# Side-chain changes in a minibinder against a bacterial helix-turn-helix transcriptional regulator

Target sequence: MPATKSAYAQLEDVVGCKWSVSVLCAVAAGINRPGALERHIKGISTKVLSERLRKLTAFGLLAKHVFTELPPRTEYALTPNGLKLVSIIEQIKLLEGEIRSSETEMAALAARPQRQSTP

Starting binder sequence: SLREEILAEAAERLPPDLLELGEEIADAIIARMADGLSPIEAIDDVWDLVFEYRLDRVERSGIDDDDDDSFDHIMGFLADLRERARRAQ

The predicted pose of the binder on its target:
Amino acid sequence: MPATKSAYAQLEDVVGCKWSVSVLCAVAAGINRPGALERHIKGISTKVLSERLRKLTAFGLLAKHVFTELPPRTEYALTPNGLKLVSIIEQIKLLEGEIRSSETEMAALAARPQRQSTP
Amino acid sequence: SLREEILAEAAERLPPDLLELGEEIADAIIARMADGLSPIEAIDDVWDLVFEYRLDRVERSGIDDDDDDSFDHIMGFLADLRERARRAQ
Repeated sequence: MPATKSAYAQLEDVVGCKWSVSVLCAVAAGINRPGALERHIKGISTKVLSERLRKLTAFGLLAKHVFTELPPRTEYALTPNGLKLVSIIEQIKLLEGEIRSSETEMAALAARPQRQSTP
Repeated sequence: SLREEILAEAAERLPPDLLELGEEIADAIIARMADGLSPIEAIDDVWDLVFEYRLDRVERSGIDDDDDDSFDHIMGFLADLRERARRAQ
């Protein structure tokens, strides 16, 4: 029987690649064509974008839709699993912001001398 | 003509072995503009078409030729055309 990597380790490998989260979030925001993605995601190369779209699609986080009109065109969309992952990513971002705000408040409180002033 | 301008730029920008593909790209852009797309929209459509053709070829063949400079040349050519069109609007 072939051994398989755990689902968590496979997910970590896929979304841990640079730009993967950026691509998922841009598609979630409705930016669904390759050229639009390339122009939106600052610093991503055409080659890296191609690789990320391929891997995210193969893992089942993106779906590729080919419209057979003339001229044909391709759009990417989040799968149901991709939508769940983006939701988790957004919760992680919110938590990071809450942690940062708490650190700022604690640093400010610790640095403040006790002073009484009456305006 | 616009086609002649695109082909002149292709002749200066692309290596000789890609000039036939440059002509196909020019014709594809012109056809889209004839269907009512702006120059930028037409270039963006063709950019996406070339991008997806390369990706699909890699997936079907199982061969990923990362050193293939041909697509770098074509994508750069399309990017230059897009920038010219953007400046002209």

The target is a bacterial helix-turn-helix transcriptional regulator, and the binder is an 89-residue helical protein. The target site combines basic residues (R33, R39, K47, R54 and K64) with an uncharged surface around P34, G35, T46, L49, S50 and L53. It also includes T74 and Y76 on a strand, and a loop bearing L70, P71 and P72. The starting binder meets it mainly through helix 3.

All structures here are computed, and each verdict on binding comes from assessing their interfaces, not from measurement. Every round mutates the best design so far, called the reference, and is compared with it.

## Round 1: L55->I

With L55->I in binder helix 3, predicted affinity increases. The leucine only grazes target S50, K64 and Y76, whereas isoleucine settles against S50. Nearby, binder D56 gains a salt bridge to target K64, binder V58 meets target R54, and binder D68 replaces D66 as the partner of target K47. Branching closer to the backbone may let this stretch of helix sit more snugly. The variant becomes the reference.

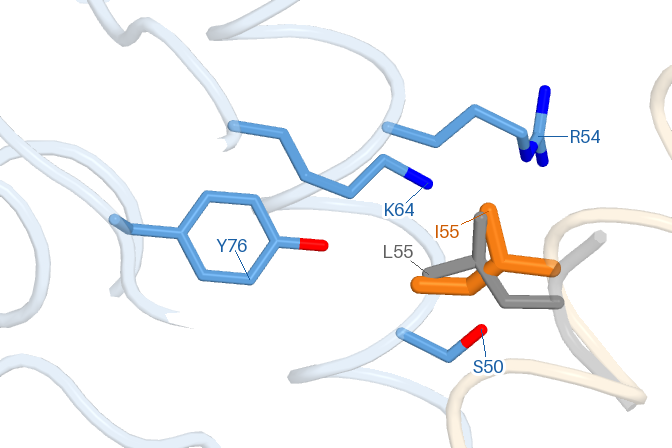
L55->I, with the old side chain in gray, the new one in orange and target S50, R54, K64 and Y76 in blue. Each close-up shows one of several predicted models, with close polar atoms joined by dashes; some don't hold up in repeat predictions, and the text doesn't count them.

## Round 2: E52->P, I55->R and V58->P

Together, E52->P, I55->R and V58->P are predicted to impair binding severely. In the reference, binder E52 pairs with target K64 and hydrogen-bonds to Y76, while binder I55 and V58 rest on target S50 and R54, respectively. The variant cannot be placed reliably. Two prolines probably disrupt helix 3, although their effect cannot be separated from the arginine's.

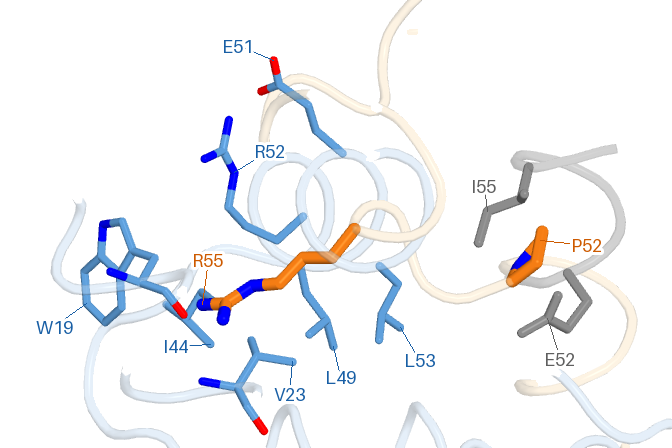
E52->P and I55->R, overlaid on the reference pose, with target L49, E51, R52 and L53.

## Round 3: W47->L, F51->Y and F71->S

The variant with W47->L, F51->Y and F71->S is far less likely to bind, by the model. Binder W47 normally covers target P34, G35, E38 and T46, and binder F51 lies against target P34, T46, L49, S50 and L53. F71, in binder helix 4, also reaches T46. No dependable pose emerges, perhaps because the mutations shrink this aromatic cluster and make it more polar.

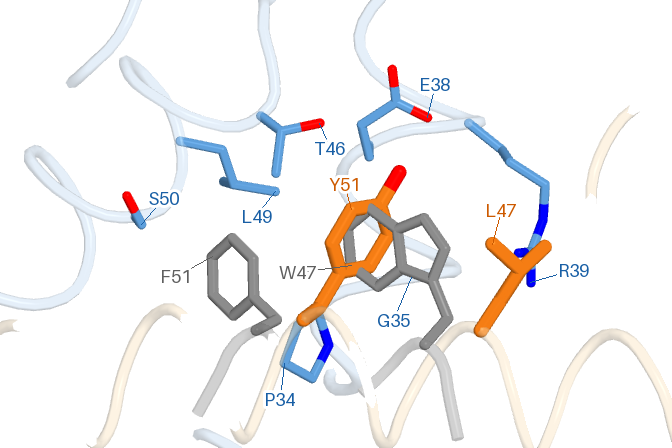
F51->Y and W47->L near target P34, G35, E38, T46, L49 and S50.

## Round 4: M75->I

Predicted affinity decreases sharply with M75->I in binder helix 4. Methionine rests on target T46, but isoleucine only brushes T46 and E38. The binder shifts, bringing its D44, W47 and D48 into new interactions with target R39. Meanwhile, W47 leaves target P34 and G35, and binder D45 loses target R33. The shorter, branched side chain may lack the reach to support the original arrangement.

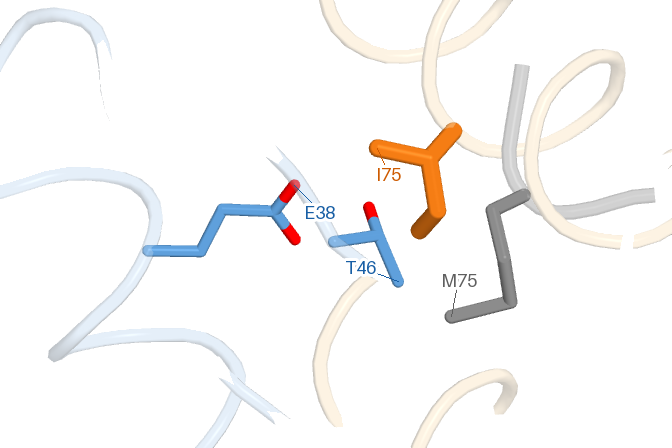
M75->I beside target E38 and T46.

## Round 5: D45->S

D45->S, in binder helix 3, leaves predicted affinity essentially unchanged. A salt bridge to target R33 gives way to faint contact with R33, P71 and P72. That bridge appears dispensable, possibly because binder D48 also pairs with R33. The reference keeps aspartate.

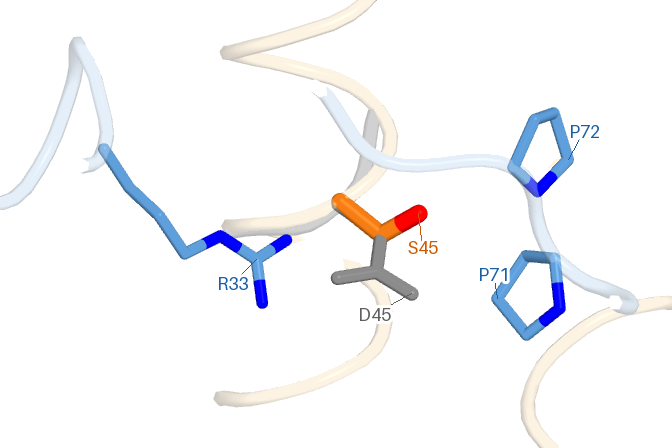
D45->S beside target R33, P71 and P72.

## Round 6: D72->M

By the model, the D72->M variant is about as likely to bind as the reference. The aspartate in binder helix 4 has no consistent target partner, and methionine merely skims target T46. Binder D68 also loses its bridge to target K47, and binder D64 approaches the similarly charged target E51. The mutation is not adopted in this round.

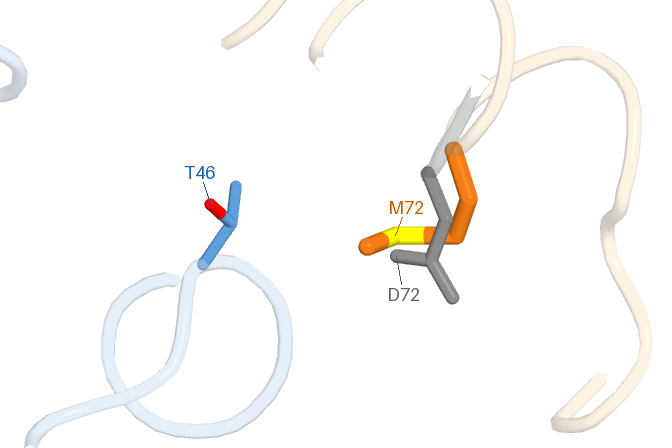
D72->M beside target T46.

## Round 7: R54->Y

Binder R54->Y, in helix 3, is predicted neither to improve nor to impair binding appreciably. Arginine lightly touches target K47 and S50, while tyrosine sits more firmly on S50. Closer contact alone evidently need not bring a gain, and the reference stands.

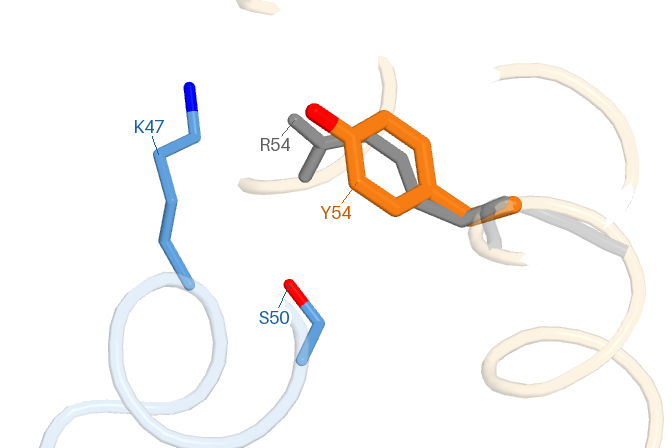
Binder R54->Y beside target K47 and S50.

## Round 8: R32->Y, L37->Y and E52->R

Combining R32->Y, L37->Y and E52->R greatly decreases predicted affinity. In the reference, binder R32 in helix 2 grazes target P71, and L37 in the following binder loop leans on it. The variant's placement is uncertain. Reversing the charge at binder position 52 could turn attraction to target K64 into repulsion, though the tyrosines may contribute too.

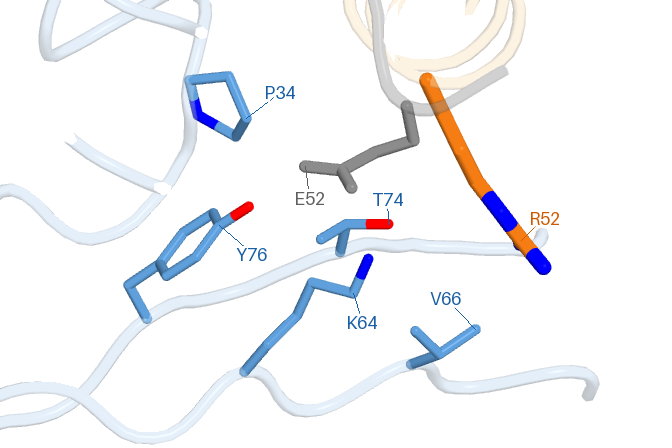
E52->R near target P34, K64, T74 and Y76.

## Round 9: D48->M, F71->Q and M75->H

D48->M, F71->Q and M75->H make the design much less likely to bind, by the model. Binder D48 ordinarily pairs with target R33, touches P34 and hydrogen-bonds to the G35 backbone, while binder F71 and M75 both contact target T46. No convincing complex results, plausibly because the carboxylate and the nonpolar cover over T46 disappear together.

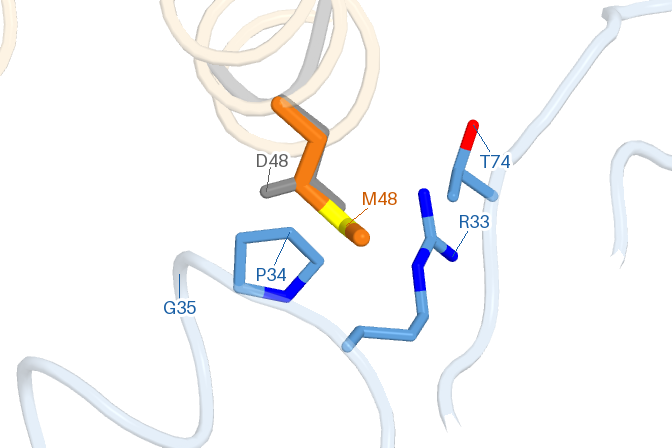
D48->M, overlaid on the reference pose, with target R33, P34, G35 and T74.

## Round 10: F51->H

On its own, F51->H is predicted to impair binding greatly. Histidine keeps contact with target P34 and T46 but leaves L49, S50 and L53 for G35 and a hydrogen bond to E38. The pose moves, and binder W47 exchanges target P34 and T46 for R39. A smaller, polar ring seems a poor substitute for phenylalanine on this largely hydrophobic patch.

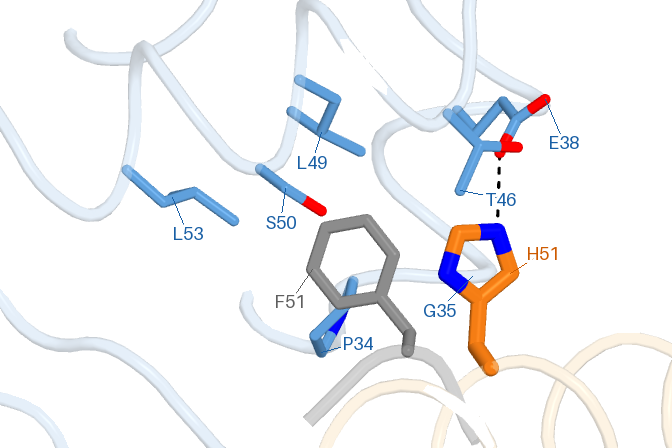
F51->H among target P34, G35, E38, T46, L49, S50 and L53.

## Round 11: E52->T, D56->S and R82->Y

A large decrease in predicted affinity follows E52->T, D56->S and R82->Y. The first two mutations remove both acidic partners of target K64, and the third removes a positive charge in binder helix 4 near target R39. The model finds no trustworthy pose, suggesting that any relief of repulsion cannot make up for the lost interactions.

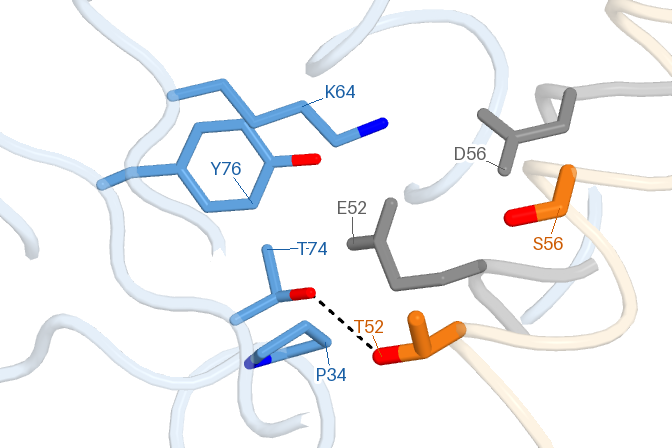
E52->T and D56->S near target P34, K64, T74 and Y76.

## Round 12: D48->G, F51->I and R82->Q

With D48->G, F51->I and R82->Q, modelled binding becomes far less likely. Glycine cannot reproduce the aspartate's bonds to target R33 and G35, and it tends to destabilize helices. Isoleucine lacks the broad ring that spans target P34 and L53, while glutamine removes the charge beside target R39. The pose is unresolved, and no single mutation can be blamed.

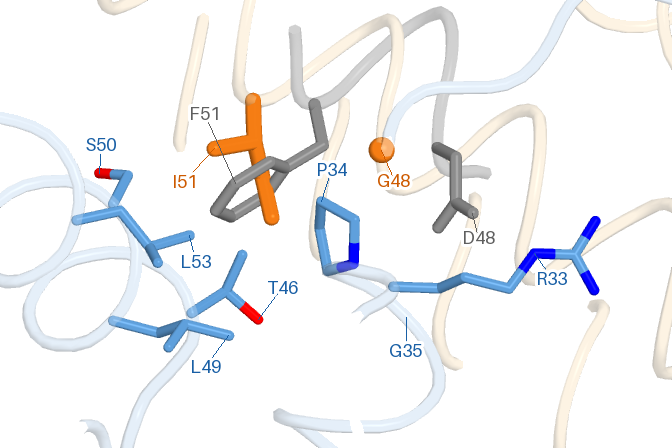
F51->I and D48->G near target R33, P34, G35, T46 and L53.

## Round 13: W47->V, D48->S and E52->F

The set W47->V, D48->S and E52->F is predicted to impair binding heavily. It strips binder helix 3 of the large ring over target P34 and G35, along with carboxylates facing target R33 and K64. Losing shape and charge complementarity at once may explain why the variant has no well-defined position.

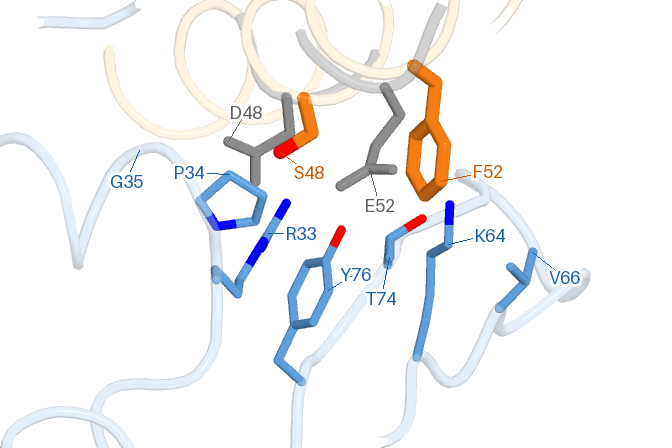
E52->F and D48->S, overlaid on the reference pose, with target R33, G35, K64 and Y76.

## Round 14: R32->E

Predicted affinity holds roughly steady with R32->E. Glutamate lies against target P71 more fully than arginine does, while binder D68 loses its bridge to target K47. Tolerance of a charge reversal suggests that charge matters little at this position in binder helix 2. The reference is retained.

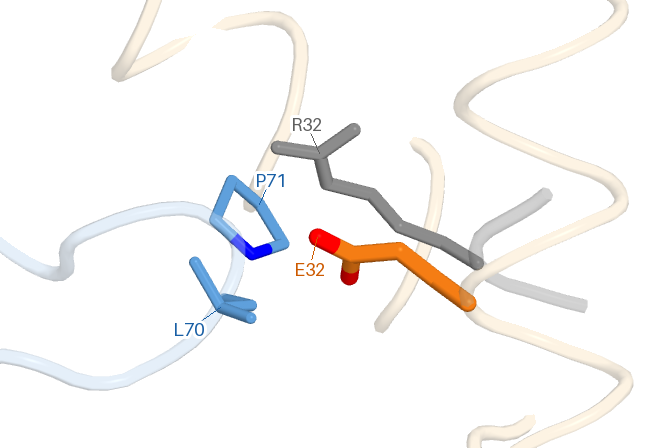
R32->E beside target L70 and P71.

## Round 15: D48->Y

The single mutation D48->Y decreases predicted affinity steeply. Aspartate links target R33 and the backbone of G35, and with tyrosine the binder cannot be positioned with any certainty. A small carboxylate probably suits this spot because it can engage both an arginine and an exposed amide at the start of a target helix.

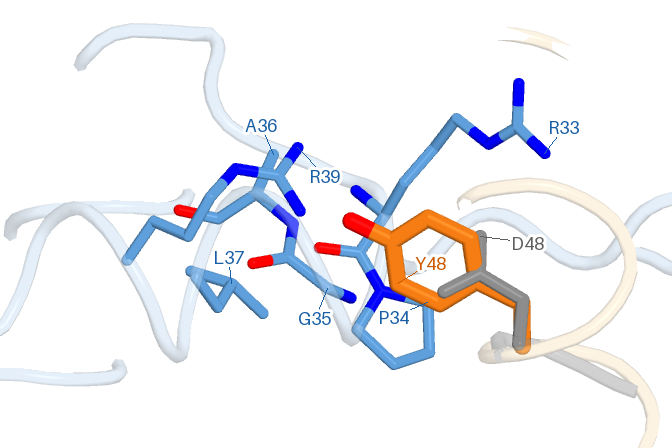
D48->Y, overlaid on the reference pose, with target R33, P34, G35 and R39.

## Round 16: W47->Y, D56->A and F71->Y

Introducing W47->Y, D56->A and F71->Y is predicted to impair binding substantially. Binder Y47 still meets target G35 and hydrogen-bonds to E38, but gives up the tryptophan's packing against P34 and T46. Binder A56 cannot pair with target K64, whereas binder Y71 stays on target T46. The contacts point toward positions 47 and 56, without isolating either.

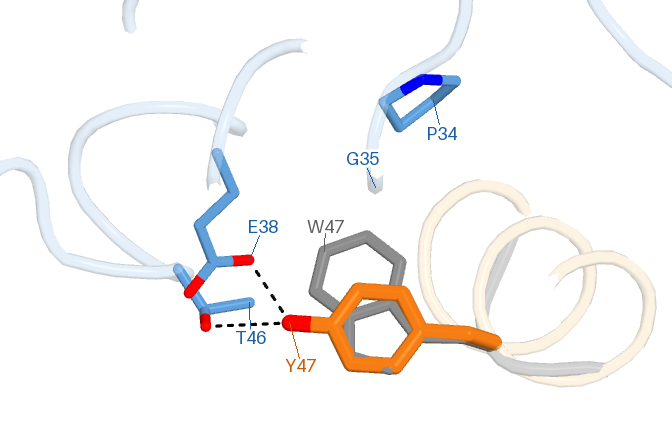
W47->Y beside target P34, G35, E38 and T46.

## Round 17: R32->L, L37->F and L78->I

The variant with R32->L, L37->F and L78->I is more likely to bind, by the model. Binder L32 rests on target P71, which arginine only grazed, and binder F37 maintains the leucine's contact there. Binder position 78 has no lasting target contact before or after, and binder E52 gains contact with target P34. A more hydrophobic setting for P71 is a plausible explanation. All three mutations enter the reference.

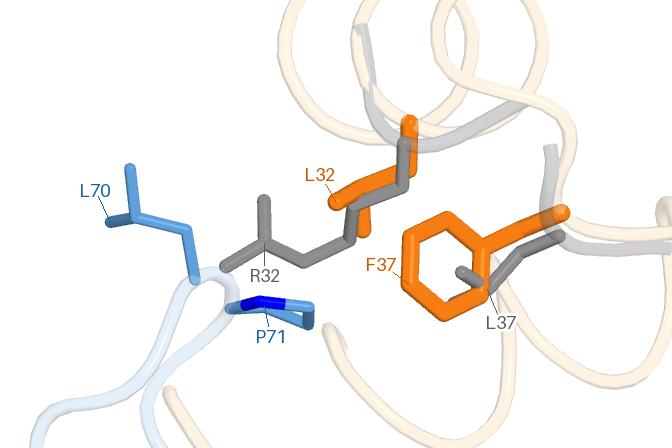
R32->L and L37->F beside target L70 and P71.

## Round 18: M75->I

Repeated on the updated reference, M75->I again causes a large decrease in predicted affinity. Methionine still contacts target T46 beforehand, and this time the isoleucine variant yields no reliable pose. The same outcome in two backgrounds supports a preference for the longer, flexible side chain.

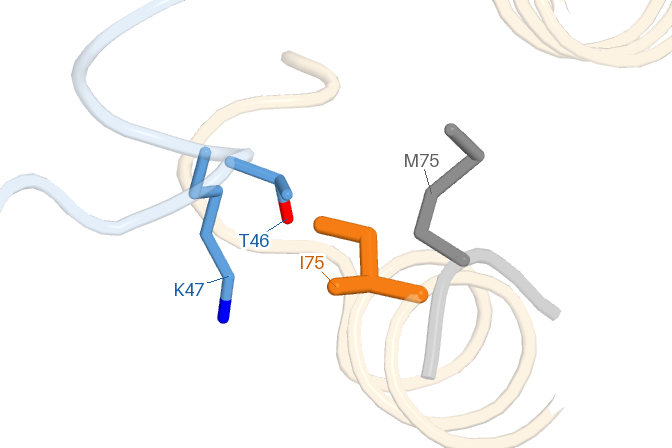
M75->I, overlaid on the reference pose, with target T46 and K47.

## Round 19: D35->H, D45->S and D72->M

Together, D35->H, D45->S and D72->M are predicted to improve binding. H35 in binder helix 2 reaches target L70, where aspartate had no stable partner. Binder S45 trades a bridge to target R33 and contact with P71 for a hydrogen bond to the P72 backbone. Binder D72, which in this reference pairs with target K47, gives way to a methionine lying against T46 and K47. Binder F37 also gains target L70, and binder I55 gains target R54.

D45->S and D72->M each make little difference alone in the earlier reference, so the gain may reflect H35, the combination or the changed background. All three are carried forward.

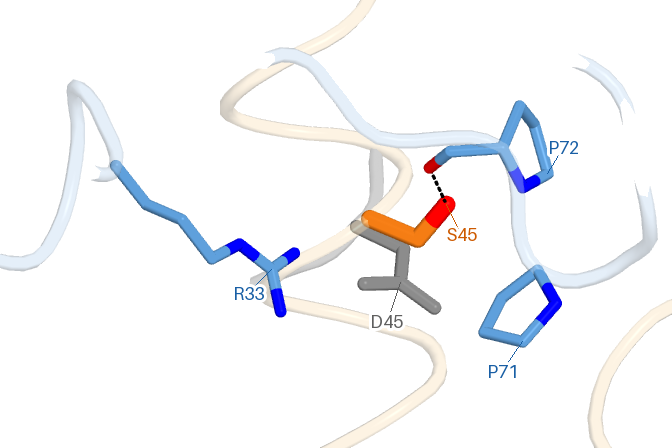
D45->S beside target R33, P71 and P72.

## The final design and what the predictions favor

The best design overall comes from round 19: SLREEILAEAAERLPPDLLELGEEIADAIIALMAHGFSPIEAIDSVWDLVFEYRIDRVERSGIDDDDDDSFMHIMGFIADLRERARRAQ

It carries R32->L, D35->H, L37->F, D45->S, L55->I, D72->M and L78->I. Its predicted affinity is far higher than that of the starting binder, and its interface is modelled with confidence.

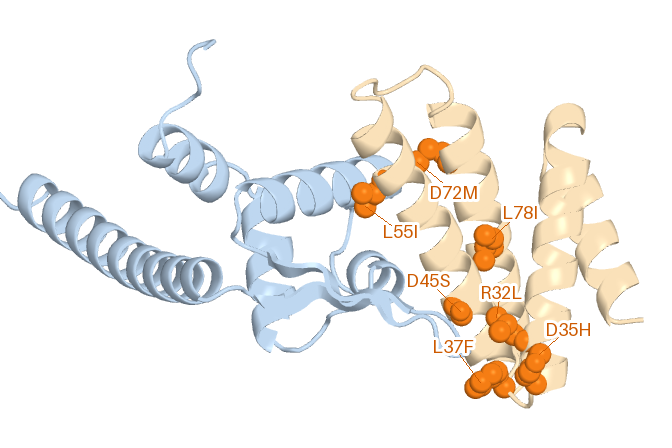
The final complex, with the target in pale blue, the binder in pale orange and side chains that differ from the start as orange spheres.

The predictions favor a binder whose helix 3 places large hydrophobic rings between acidic anchors. Binder W47 and F51 cover the surface around target P34 and T46. Binder D48 supplies a compact carboxylate for target R33 and G35, while binder E52 and D56 pair with target K64. Binder D44 and D68 add salt bridges to target R39 and K47, respectively.

Around this center, the model favors nonpolar packing: binder I55 against target S50, binder F71, M72 and M75 around target T46, and binder L32 and F37, joined by H35, along target L70 and P71. Single mutations support the choices of binder D48, F51, I55 and M75, while the others rest on contacts and combined changes. Binder positions 32, 45, 54 and 72 tolerate the single substitutions tried.

The predictions argue against a bulky neutral residue at binder position 48, a polar ring at 51 and isoleucine at 75. With less certainty about individual causes, they also disfavor shrinking binder W47, removing or reversing the charges facing target K64, and placing prolines in binder helix 3.